# Substitutions at the interface of a nanobody with a phosphoribosyltransferase

The target is a phosphoribosyltransferase from Cyanophyceae: MATRFRNRQDAGQQLAARLPSVVEADQPGVVVALPRGGLPLGYEIAKQLNWPLEAWLVRKLGVPGQPELAMGAIALPQVRILNSDIVEDLHISPAQVDWVTALELEELDRRNRRYRHGAPPPNVAGKTVILVDDGVATGATMQVAIATVKAAHPRAIVVAVPVAAPSSLAAIQGQVDAVVCLKIPPTLRSVGQWYDDFEPVPDEVVQHLLKTAPHGPSAPDFTPPQADEPRSPRPD

The starting nanobody, numbered sequentially rather than by an antibody scheme, is: QVQLQESGGGLVQAGGSLRLSCAASGNIDSIRPMGWYRQAPGKEREFVAAITWSERTVYADSVKGRFTISRDNAKNTVYLQMNSLKPEDTAVYYCASGKPDYWGQGTQVTVSS

Predicted starting complex, target first:
Amino acid sequence: MATRFRNRQDAGQQLAARLPSVVEADQPGVVVALPRGGLPLGYEIAKQLNWPLEAWLVRKLGVPGQPELAMGAIALPQVRILNSDIVEDLHISPAQVDWVTALELEELDRRNRRYRHGAPPPNVAGKTVILVDDGVATGATMQVAIATVKAAHPRAIVVAVPVAAPSSLAAIQGQVDAVVCLKIPPTLRSVGQWYDDFEPVPDEVVQHLLKTAPHGPSAPDFTPPQADEPRSPRPD
Amino acid sequence: QVQLQESGGGLVQAGGSLRLSCAASGNIDSIRPMGWYRQAPGKEREFVAAITWSERTVYADSVKGRFTISRDNAKNTVYLQMNSLKPEDTAVYYCASGKPDYWGQGTQVTVSS
């Protein structure tokens, strides 16, 4: 009988206990969690390291007529990655790709307003990024997330997940600087099988965790430079 | 029911500019995103540009740097500013929205030289 995590908080606490041996907490760092399920785990890691927590908003670009099959991915502000083999093999036209991109940008923006209140994309450049989810079955979403984080030029990427399929973990290990994974079952049908409580994470919980997470060690208080141009008041 | 009405097409010399407008009415979810396609005689309809409600933009490579899409959400109107026009831009320009599954009637743009 396999041991299961009690819930995402429990899995996150166990991951957090491993992270100090993998990263230096006083380096510039950020925890980026894949919403919604990754947020409770990312929160526990961010608390342990005293690092900022961010939601990393990514959307797959689904093949027209086969939305479960991804032909690429997008992330804010303007990252787009295409799987050229799938696009070519399925004869997907540039027009189809571009319109699907616009469709998924609508949802990406809705999530940015909902979770991050429309804030600019998180700044990961030059920082050690801990990329977190509640588990990795096929790895498609995590691989997209890795690729979009790399495009933002971090110093290093560490993937932290409680449970992963062996083949998905192997693919991830080749793409990042380190992986922390607690359970690697020989077969993994669903991530939820490894949790006693795997209820959907509500949007309100995501918002609360992002609001209450640490802001990082000793970060300077940045006052934006005053613009040379006159500032205009804008109604909300 | 969504209705899309284009305006602003016409005849212009190469190097010139035109501004197209597309006024939309209907269910707000059906007018997100909005954008433009074009179709030249004997060619397939091709994507030009799209804009989300939050004003993120997608452009075809052939028009990047020359065309600018924008929107006024208070008027449910999308604009296409077309600069540095070339004879190859001659086409019927169609406003589109949804998947796309909603289309305007089209407006002719003719670039002479």
């Amino acid at each position: 009988m396999a041991t299961r995590f009690r819930n995402r908080q429990d899995a996150g606490q166990q991951l957090a206990a491993r992270l100090p041996s993998v990263v230096e907490a006083d380096q510039p760092g950020v925890v980026v969690a894949l919403p919604r399920g990754g947020l409770p785990l990312g929160y526990e890691i961010a608390k342990q390291l005293n690092w900022p927590l961010e939601a990393w908003l990514v959307r797959k670009l689904g093949v027209p007529g086969q939305p479960e099959l991804a032909m690429g991915a997008i992330a804010l502000p303007q990252v787009r990655i295409l799987n050229s083999d799938i696009v070519e093999d399925l004869h997907i036209s540039p027009a189809q790709v571009d319109w699907v991109t616009a469709l998924e940008l609508e949802e990406l923006d809705r999530r940015n307003r909902r979770y991050r209140h429309g804030a600019p994309p998180p700044n990961v450049a030059g920082k050690t990024v801990i990329l977190v989810d509640d588990g990795v079955a096929t790895g498609a979403t995590m691989q997209v997330a890795i690729a979009t984080v790399k495009a933002a030029h971090p110093r290093a990427i560490v993937v932290a997940v409680p449970v992963a399929a062996p083949s998905s973990l192997a693919a991830i290990q080749g793409q990042v600087d380190a992986v922390v994974c607690l359970k690697i079952p020989p077969t993994l049908r669903s991530v939820g099988q490894w949790y006693d409580d795997f209820e959907p994470v509500p949007d309100e919980v995501v918002q609360h965790l992002l609001k209450t997470a640490p802001h990082g060690p000793s970060a300077p208080d940045f006052t934006p430079p005053q613009a040379d141009e006159p500032r205009s008041p804008r109604p909300d | 029911q969504v209705q899309l009405q284009e305006s602003g097409g016409g005849l212009v010399q190469a190097g010139g500019s035109l501004r197209l407008s597309c006024a939309a009415s209907g269910n707000i979810d059906s007018i997100r995103p909005m954008g433009w396609y074009r179709q030249a005689p004997g060619k397939e309809r091709e994507f030009v540009a799209a804009i989300t409600w939050s004003e993120r933009t997608v452009y075809a490579d052939s028009v990047k740097g020359r065309f600018t899409i924008s929107r006024d959400n208070a008027k449910n109107t999308v604009y296409l500013q077309m600069n540095s026009l070339k004879p190859e831009d001659t086409a019927v320009y169609y406003c589109a929205s949804g998947k796309p599954d909603y289309w305007g009637q089209g407006t002719q743009v003719t670039v002479s030289s």

All structures and outcomes described here are computational predictions, assessed at the interface rather than measured.

## CDR1 and CDR2 along the target helix

The first variant, with isoleucine in place of Pro33 in the binder's CDR1, is expected to be a much weaker binder than the starting design. The proline lies against Trp99, Ala102, Leu103 and Glu106 on a target helix, whereas the variant has no reliable bound pose. The space may be too tight for isoleucine, and the starting design remains the running best.

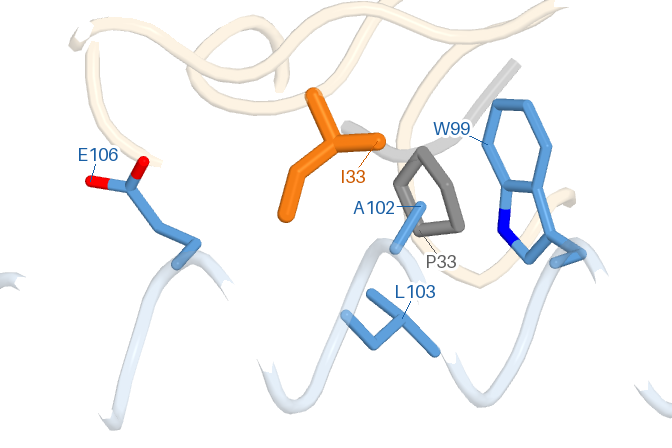
Isoleucine (orange) in place of the binder's Pro33 (gray), with target residues Trp99, Ala102, Leu103 and Glu106 in blue. Each close-up shows one of several predicted models, with close polar atoms joined by dashes; the description keeps to bonds found in a majority of the models.

Alanine in place of Val58, in CDR2, is predicted to be severely damaging. The valine covers the target's Asp98, Thr101 and Ala102, and without it the nanobody cannot be placed with confidence. A single methyl group probably buries too little of this surface.

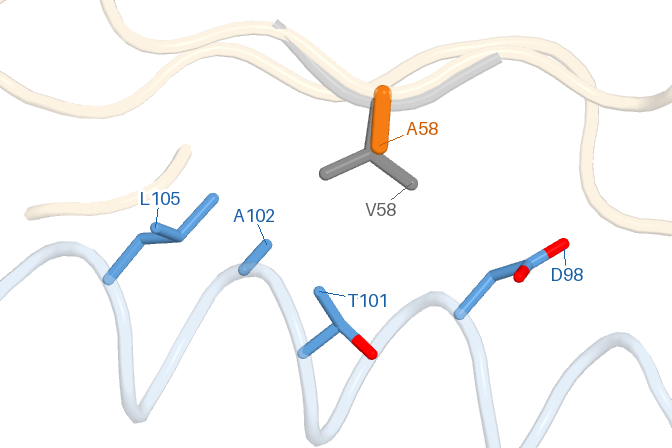
Alanine in place of Val58, overlaid on the earlier pose, with target residues Asp98, Thr101, Ala102 and Leu105.

A variant with methionine in place of Gly35 (CDR1) and glutamine in place of Ala50 (CDR2) greatly underperforms in silico. Both original residues sit beside the target's Trp99, the alanine packed against it and the glycine only grazing it. No dependable pose emerges, which suggests crowding of the indole ring by one or both longer side chains.

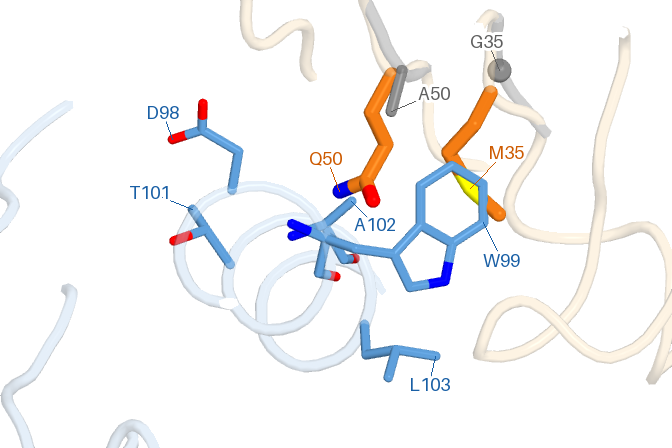
Methionine in place of Gly35 and glutamine in place of Ala50, overlaid on the earlier pose, near target residues Asp98, Trp99 and Ala102.

The calculation also strongly disfavors tryptophan in place of Pro33 combined with tyrosine in place of Thr52. In the running best, this CDR2 threonine touches the target's Leu105 and Glu106 and hydrogen-bonds to Asp109. The variant's binding geometry is unresolved; the aromatic rings may be too bulky so near the helix, but their effects cannot be separated.

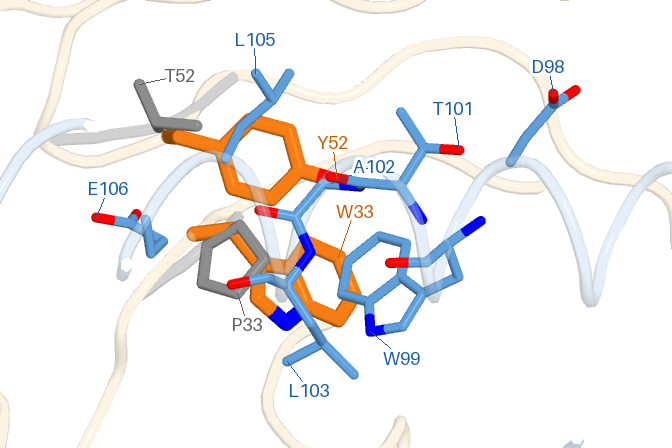
Tryptophan in place of Pro33 and tyrosine in place of Thr52, overlaid on the earlier pose, near target residues Trp99, Leu105 and Glu106.

Valine in place of Pro33, together with aspartate in place of Ser54 in CDR2, is predicted to destabilize the complex greatly. The serine hydrogen-bonds to the target's Arg113 and rests against Asp109. A carboxylate here might be repelled by that acidic neighbor, although the pose is too uncertain to show this.

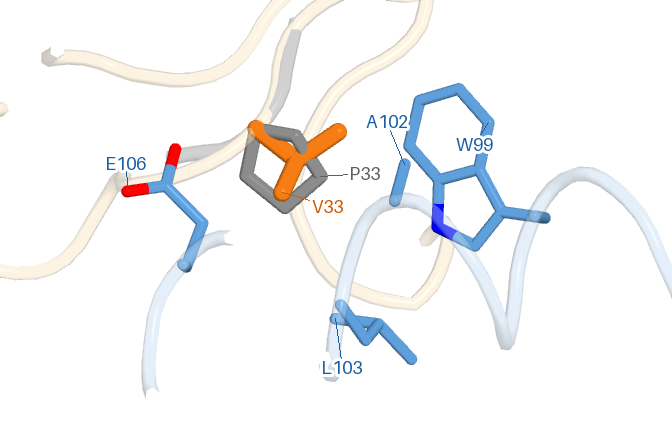
Valine in place of Pro33, overlaid on the earlier pose, with target residues Trp99, Ala102, Leu103 and Glu106.

Valine in place of Pro33, together with tyrosine in place of Ser54, outperforms the starting design in silico and becomes the running best. The valine keeps the proline's target partners. The tyrosine exchanges the serine's hydrogen bond for packing across the target's Glu106, Asp109, Arg110, Arg113 and Pro230. Nearby, the binder's Arg32 gains a salt bridge to Glu106 and now approaches the like charge of Arg110 instead of Arg113, while its Thr52 loses the hydrogen bond to Asp109.

Because this variant and the previous one differ only at position 54, the calculation clearly prefers tyrosine to aspartate there, perhaps because a neutral ring can lie across charged side chains of either sign. The gain over the starting design, however, belongs to the pair.

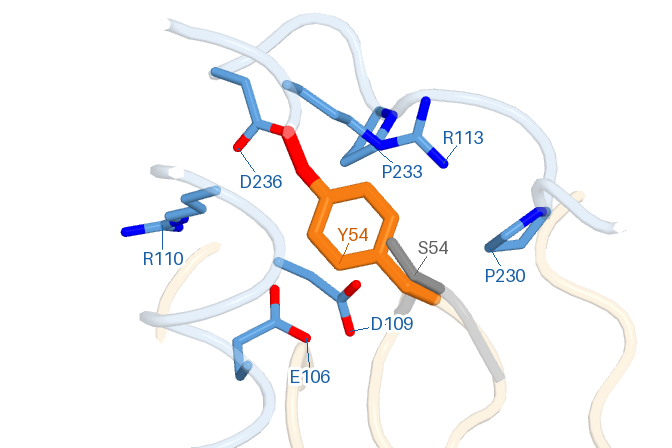
Tyrosine in place of Ser54, with target residues including Glu106, Asp109, Arg110, Arg113 and Pro230.

## The surroundings of target residues Asp109 and Trp99

With glutamate in place of Arg56, in CDR2, the nanobody is expected to be a weaker binder than the running best. The arginine runs along the target's Leu76 and Leu105 and forms a salt bridge with Asp109. Glutamate finds a hydrogen bond to the target's Gln78 but abandons the leucines and sets a negative charge beside Asp109, which probably explains the decline. The binder's Tyr54 also parts from the target's Pro230.

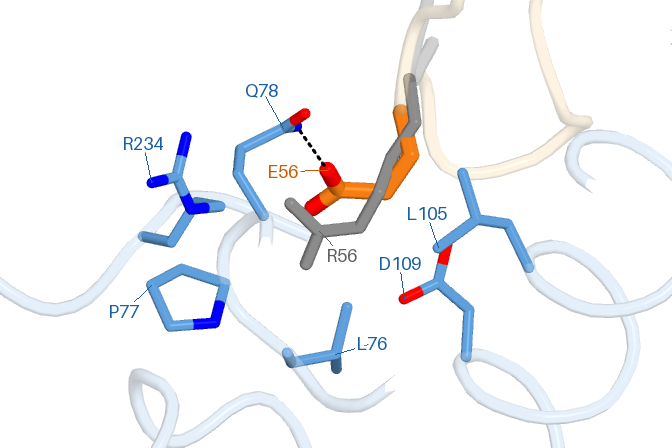
Glutamate in place of Arg56, with target residues including Leu76, Gln78, Leu105 and Asp109.

Pairing tyrosine in place of Arg56 with leucine in place of Gly98, in CDR3, is predicted to be highly damaging. The glycine's backbone hydrogen-bonds to the target's Trp99, a close approach that a side chain could obstruct, and tyrosine cannot reproduce the arginine's salt bridge. No trustworthy pose is obtained, and either substitution could be responsible.

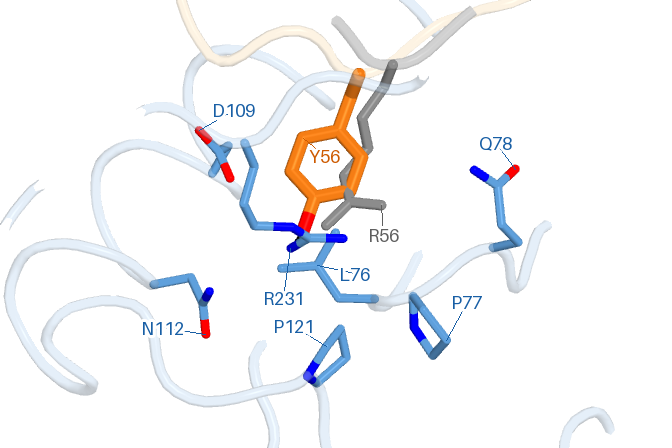
Tyrosine in place of Arg56, with target residues including Leu76, Pro77, Gln78 and Asp109.

Serine in place of Gly35 is strongly disfavored by the calculation. The glycine makes only marginal contact with the target's Trp99, yet the variant cannot be positioned reliably. The contacts do not explain so large an effect, though a hydroxyl group might be poorly accommodated here.

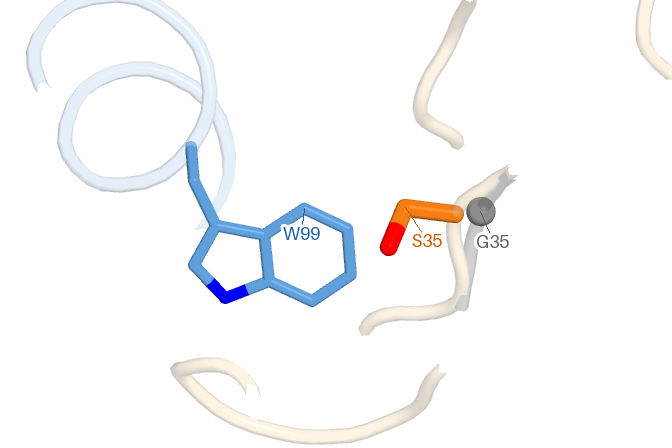
Serine in place of Gly35, overlaid on the earlier pose, beside the target's Trp99.

Glutamine in place of Asp29 and alanine in place of Gly35, both in CDR1, are together predicted to be tolerated, leaving the running best unchanged. Residue 29 only brushes the target's Arg110 before and after. The alanine now presses against the target's Trp99, but that tryptophan loses its packing with framework Tyr37 and its hydrogen bond to the binder's Gly98. The binder's Tyr54 also leaves the target's Pro230. Gains and losses appear to cancel.

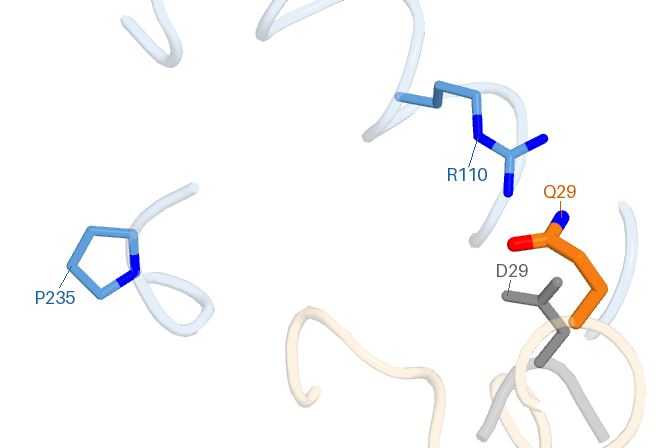
Glutamine in place of Asp29, with target residues Arg110 and Pro235.

Proline in place of Arg56 underperforms in silico by a wide margin, and no well-defined complex results. Proline has neither the reach nor the charge with which arginine engages the target's Leu76, Leu105 and Asp109, and its ring may also distort the CDR2 backbone.

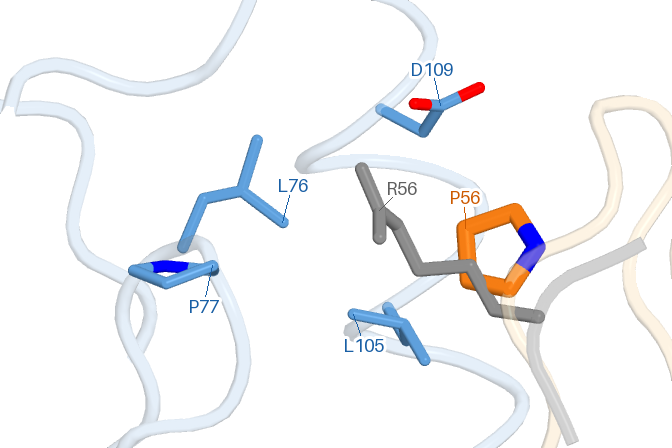
Proline in place of Arg56, with target residues Leu76, Pro77, Leu105 and Asp109.

Tryptophan in place of Gly98 is predicted to destabilize the complex severely. Where glycine brings the CDR3 backbone within hydrogen-bonding distance of the target's Trp99, the variant has no credible placement. This single substitution suggests that the position needs glycine's small size or flexibility, in keeping with the earlier leucine-containing pair.

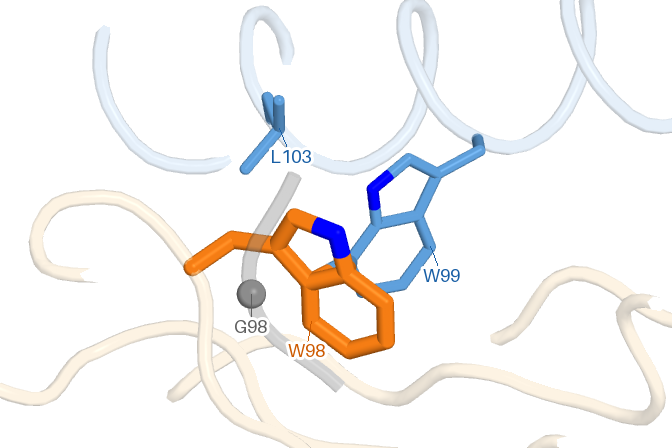
Tryptophan in place of Gly98, with target residues Trp99 and Leu103.

Methionine in place of Arg56 performs about as well as the running best in silico and is not carried forward. It maintains packing with the target's Leu76, Leu105 and Asp109 without a salt bridge, suggesting that a long, flexible chain supplies much of what arginine offers. The comparison is imperfect, because the pose shifts and the binder's Tyr54 lifts away from the target's Glu106, Asp109 and Arg110.

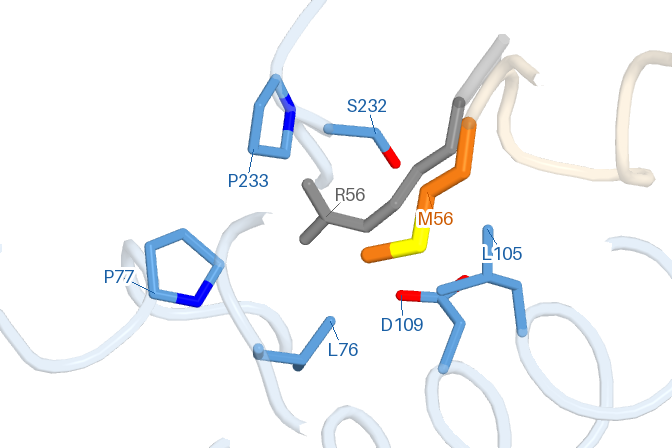
Methionine in place of Arg56, with target residues including Leu76, Pro77, Leu105 and Asp109.

A variant carrying tyrosine in place of Arg56 and isoleucine in place of Ser97, in CDR3, is expected to be a far weaker binder. The serine scarcely reaches the target's Trp99, and the new contacts cannot be assigned with confidence. Both variants with Tyr56 fare badly, so a rigid ring may suit that site poorly, but each also has a CDR3 substitution that could account for the loss.

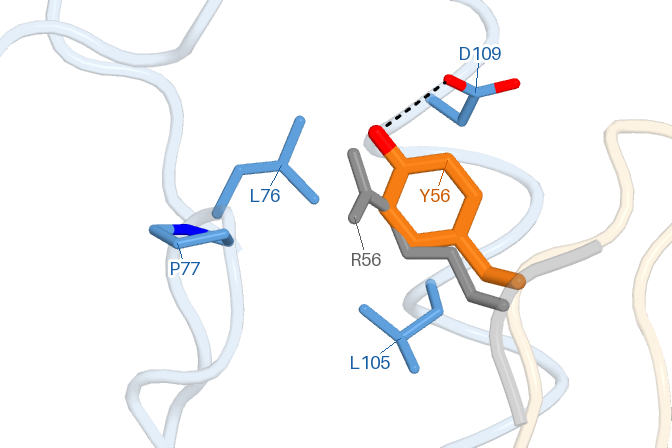
Tyrosine in place of Arg56, with target residues Leu76, Pro77, Leu105 and Asp109.

## Positions facing the target's Glu106

Serine in place of Trp53, in CDR2, is predicted to be advantageous and joins Val33 and Tyr54 in the running best. The tryptophan hydrogen-bonds through its backbone to the target's Glu106 and leans on Pro233. Serine gives up that packing, keeps the backbone bond and adds a hydrogen bond from its hydroxyl to the same glutamate. This plausibly outweighs the losses elsewhere: the binder's Arg32 no longer forms a salt bridge with Glu106, and its Tyr54 leaves the target's Pro230. Arg32 also moves clear of the target's Arg110, which may relieve some repulsion.

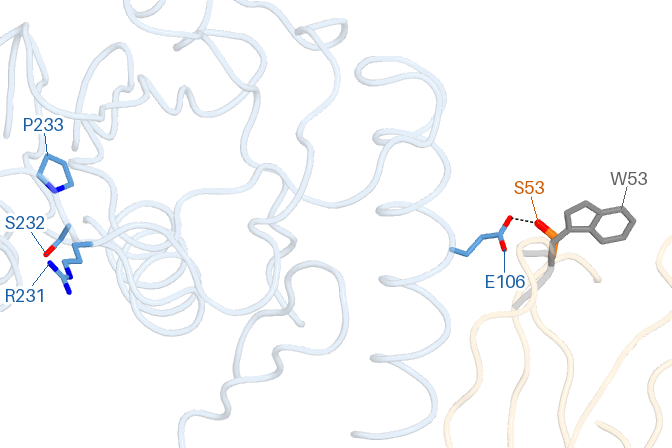
Serine in place of Trp53, with target residues Glu106, Arg231, Ser232 and Pro233.

The calculation heavily disfavors phenylalanine in place of Val33. The ring still meets the target's Trp99, Ala102 and Leu103, but neither it nor the binder's Arg32 now touches Glu106, and the binder's Val58 separates from the target's Asp98. A new hydrogen bond from the binder's Arg56 to the backbone of the target's Pro77 does not compensate. The larger side chain seems to disturb how the nanobody sits on the helix.

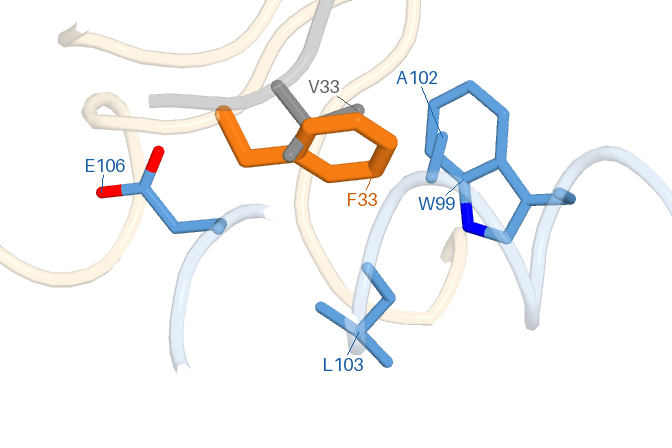
Phenylalanine in place of Val33, with target residues Trp99, Ala102, Leu103 and Glu106.

Asparagine in place of Arg32, in CDR1, is predicted to be roughly neutral, so the running best keeps arginine. Both side chains rest against the target's Glu106. With the salt bridge already absent, the positive charge appears to contribute little.

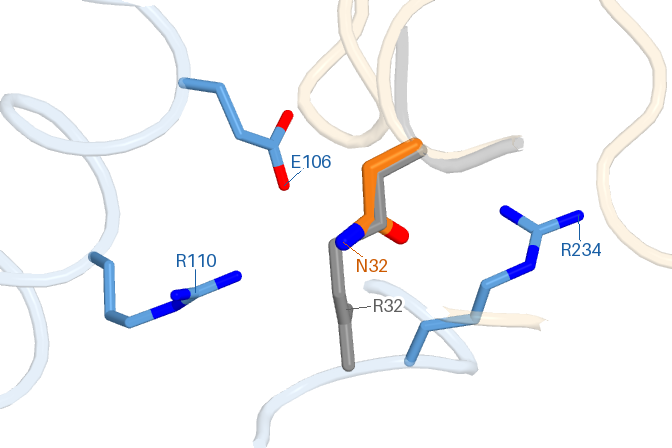
Asparagine in place of Arg32, with the earlier binder overlaid on the new pose, near target residues Glu106, Arg110 and Arg234.

## The interface as a whole

The best design overall has valine in place of Pro33, serine in place of Trp53 and tyrosine in place of Ser54. It is expected to be a much stronger binder than the starting nanobody, and its interface is modelled with confidence.

Its sequence is: QVQLQESGGGLVQAGGSLRLSCAASGNIDSIRVMGWYRQAPGKEREFVAAITSYERTVYADSVKGRFTISRDNAKNTVYLQMNSLKPEDTAVYYCASGKPDYWGQGTQVTVSS

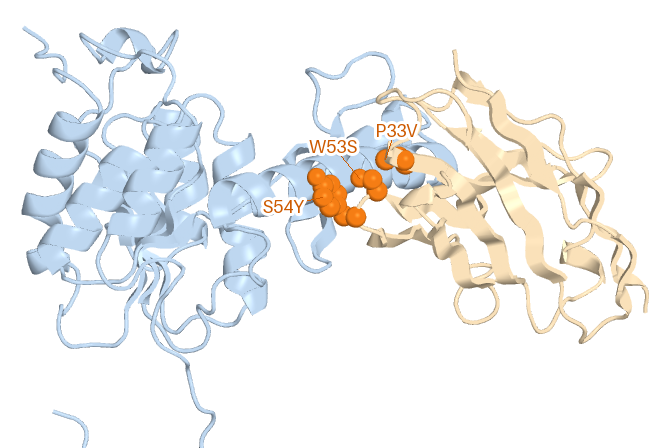
The whole final complex, with the target in pale blue, the binder in pale orange and the side chains that differ from the start as orange spheres.

The predictions favor a binder that fits closely along the target helix from Ala95 to Arg113. Near one end, the target's Trp99 is enclosed by the binder's Val33, Ala50 and Pro100, the framework aromatics Tyr37 and Phe47, and the backbone of Gly98. This region appears to need a compact nonpolar residue at binder position 33, glycine or perhaps alanine at 35, and glycine at 98, with valine preferred to alanine at nearby position 58.

Farther along, where the helix is charged, the calculation favors a small hydrogen-bond donor at binder position 53 for the target's Glu106 and, in combination with Val33, tyrosine at 54. Position 56 is best served by a long, flexible side chain, arginine or methionine, that reaches the target's Leu76 and Leu105, while position 32 accepts asparagine as well as arginine. The predictions argue against isoleucine or aromatic residues at 33, serine at 35, bulk at 98, proline at 56, and acidic side chains at 54 or 56 beside the target's Asp109.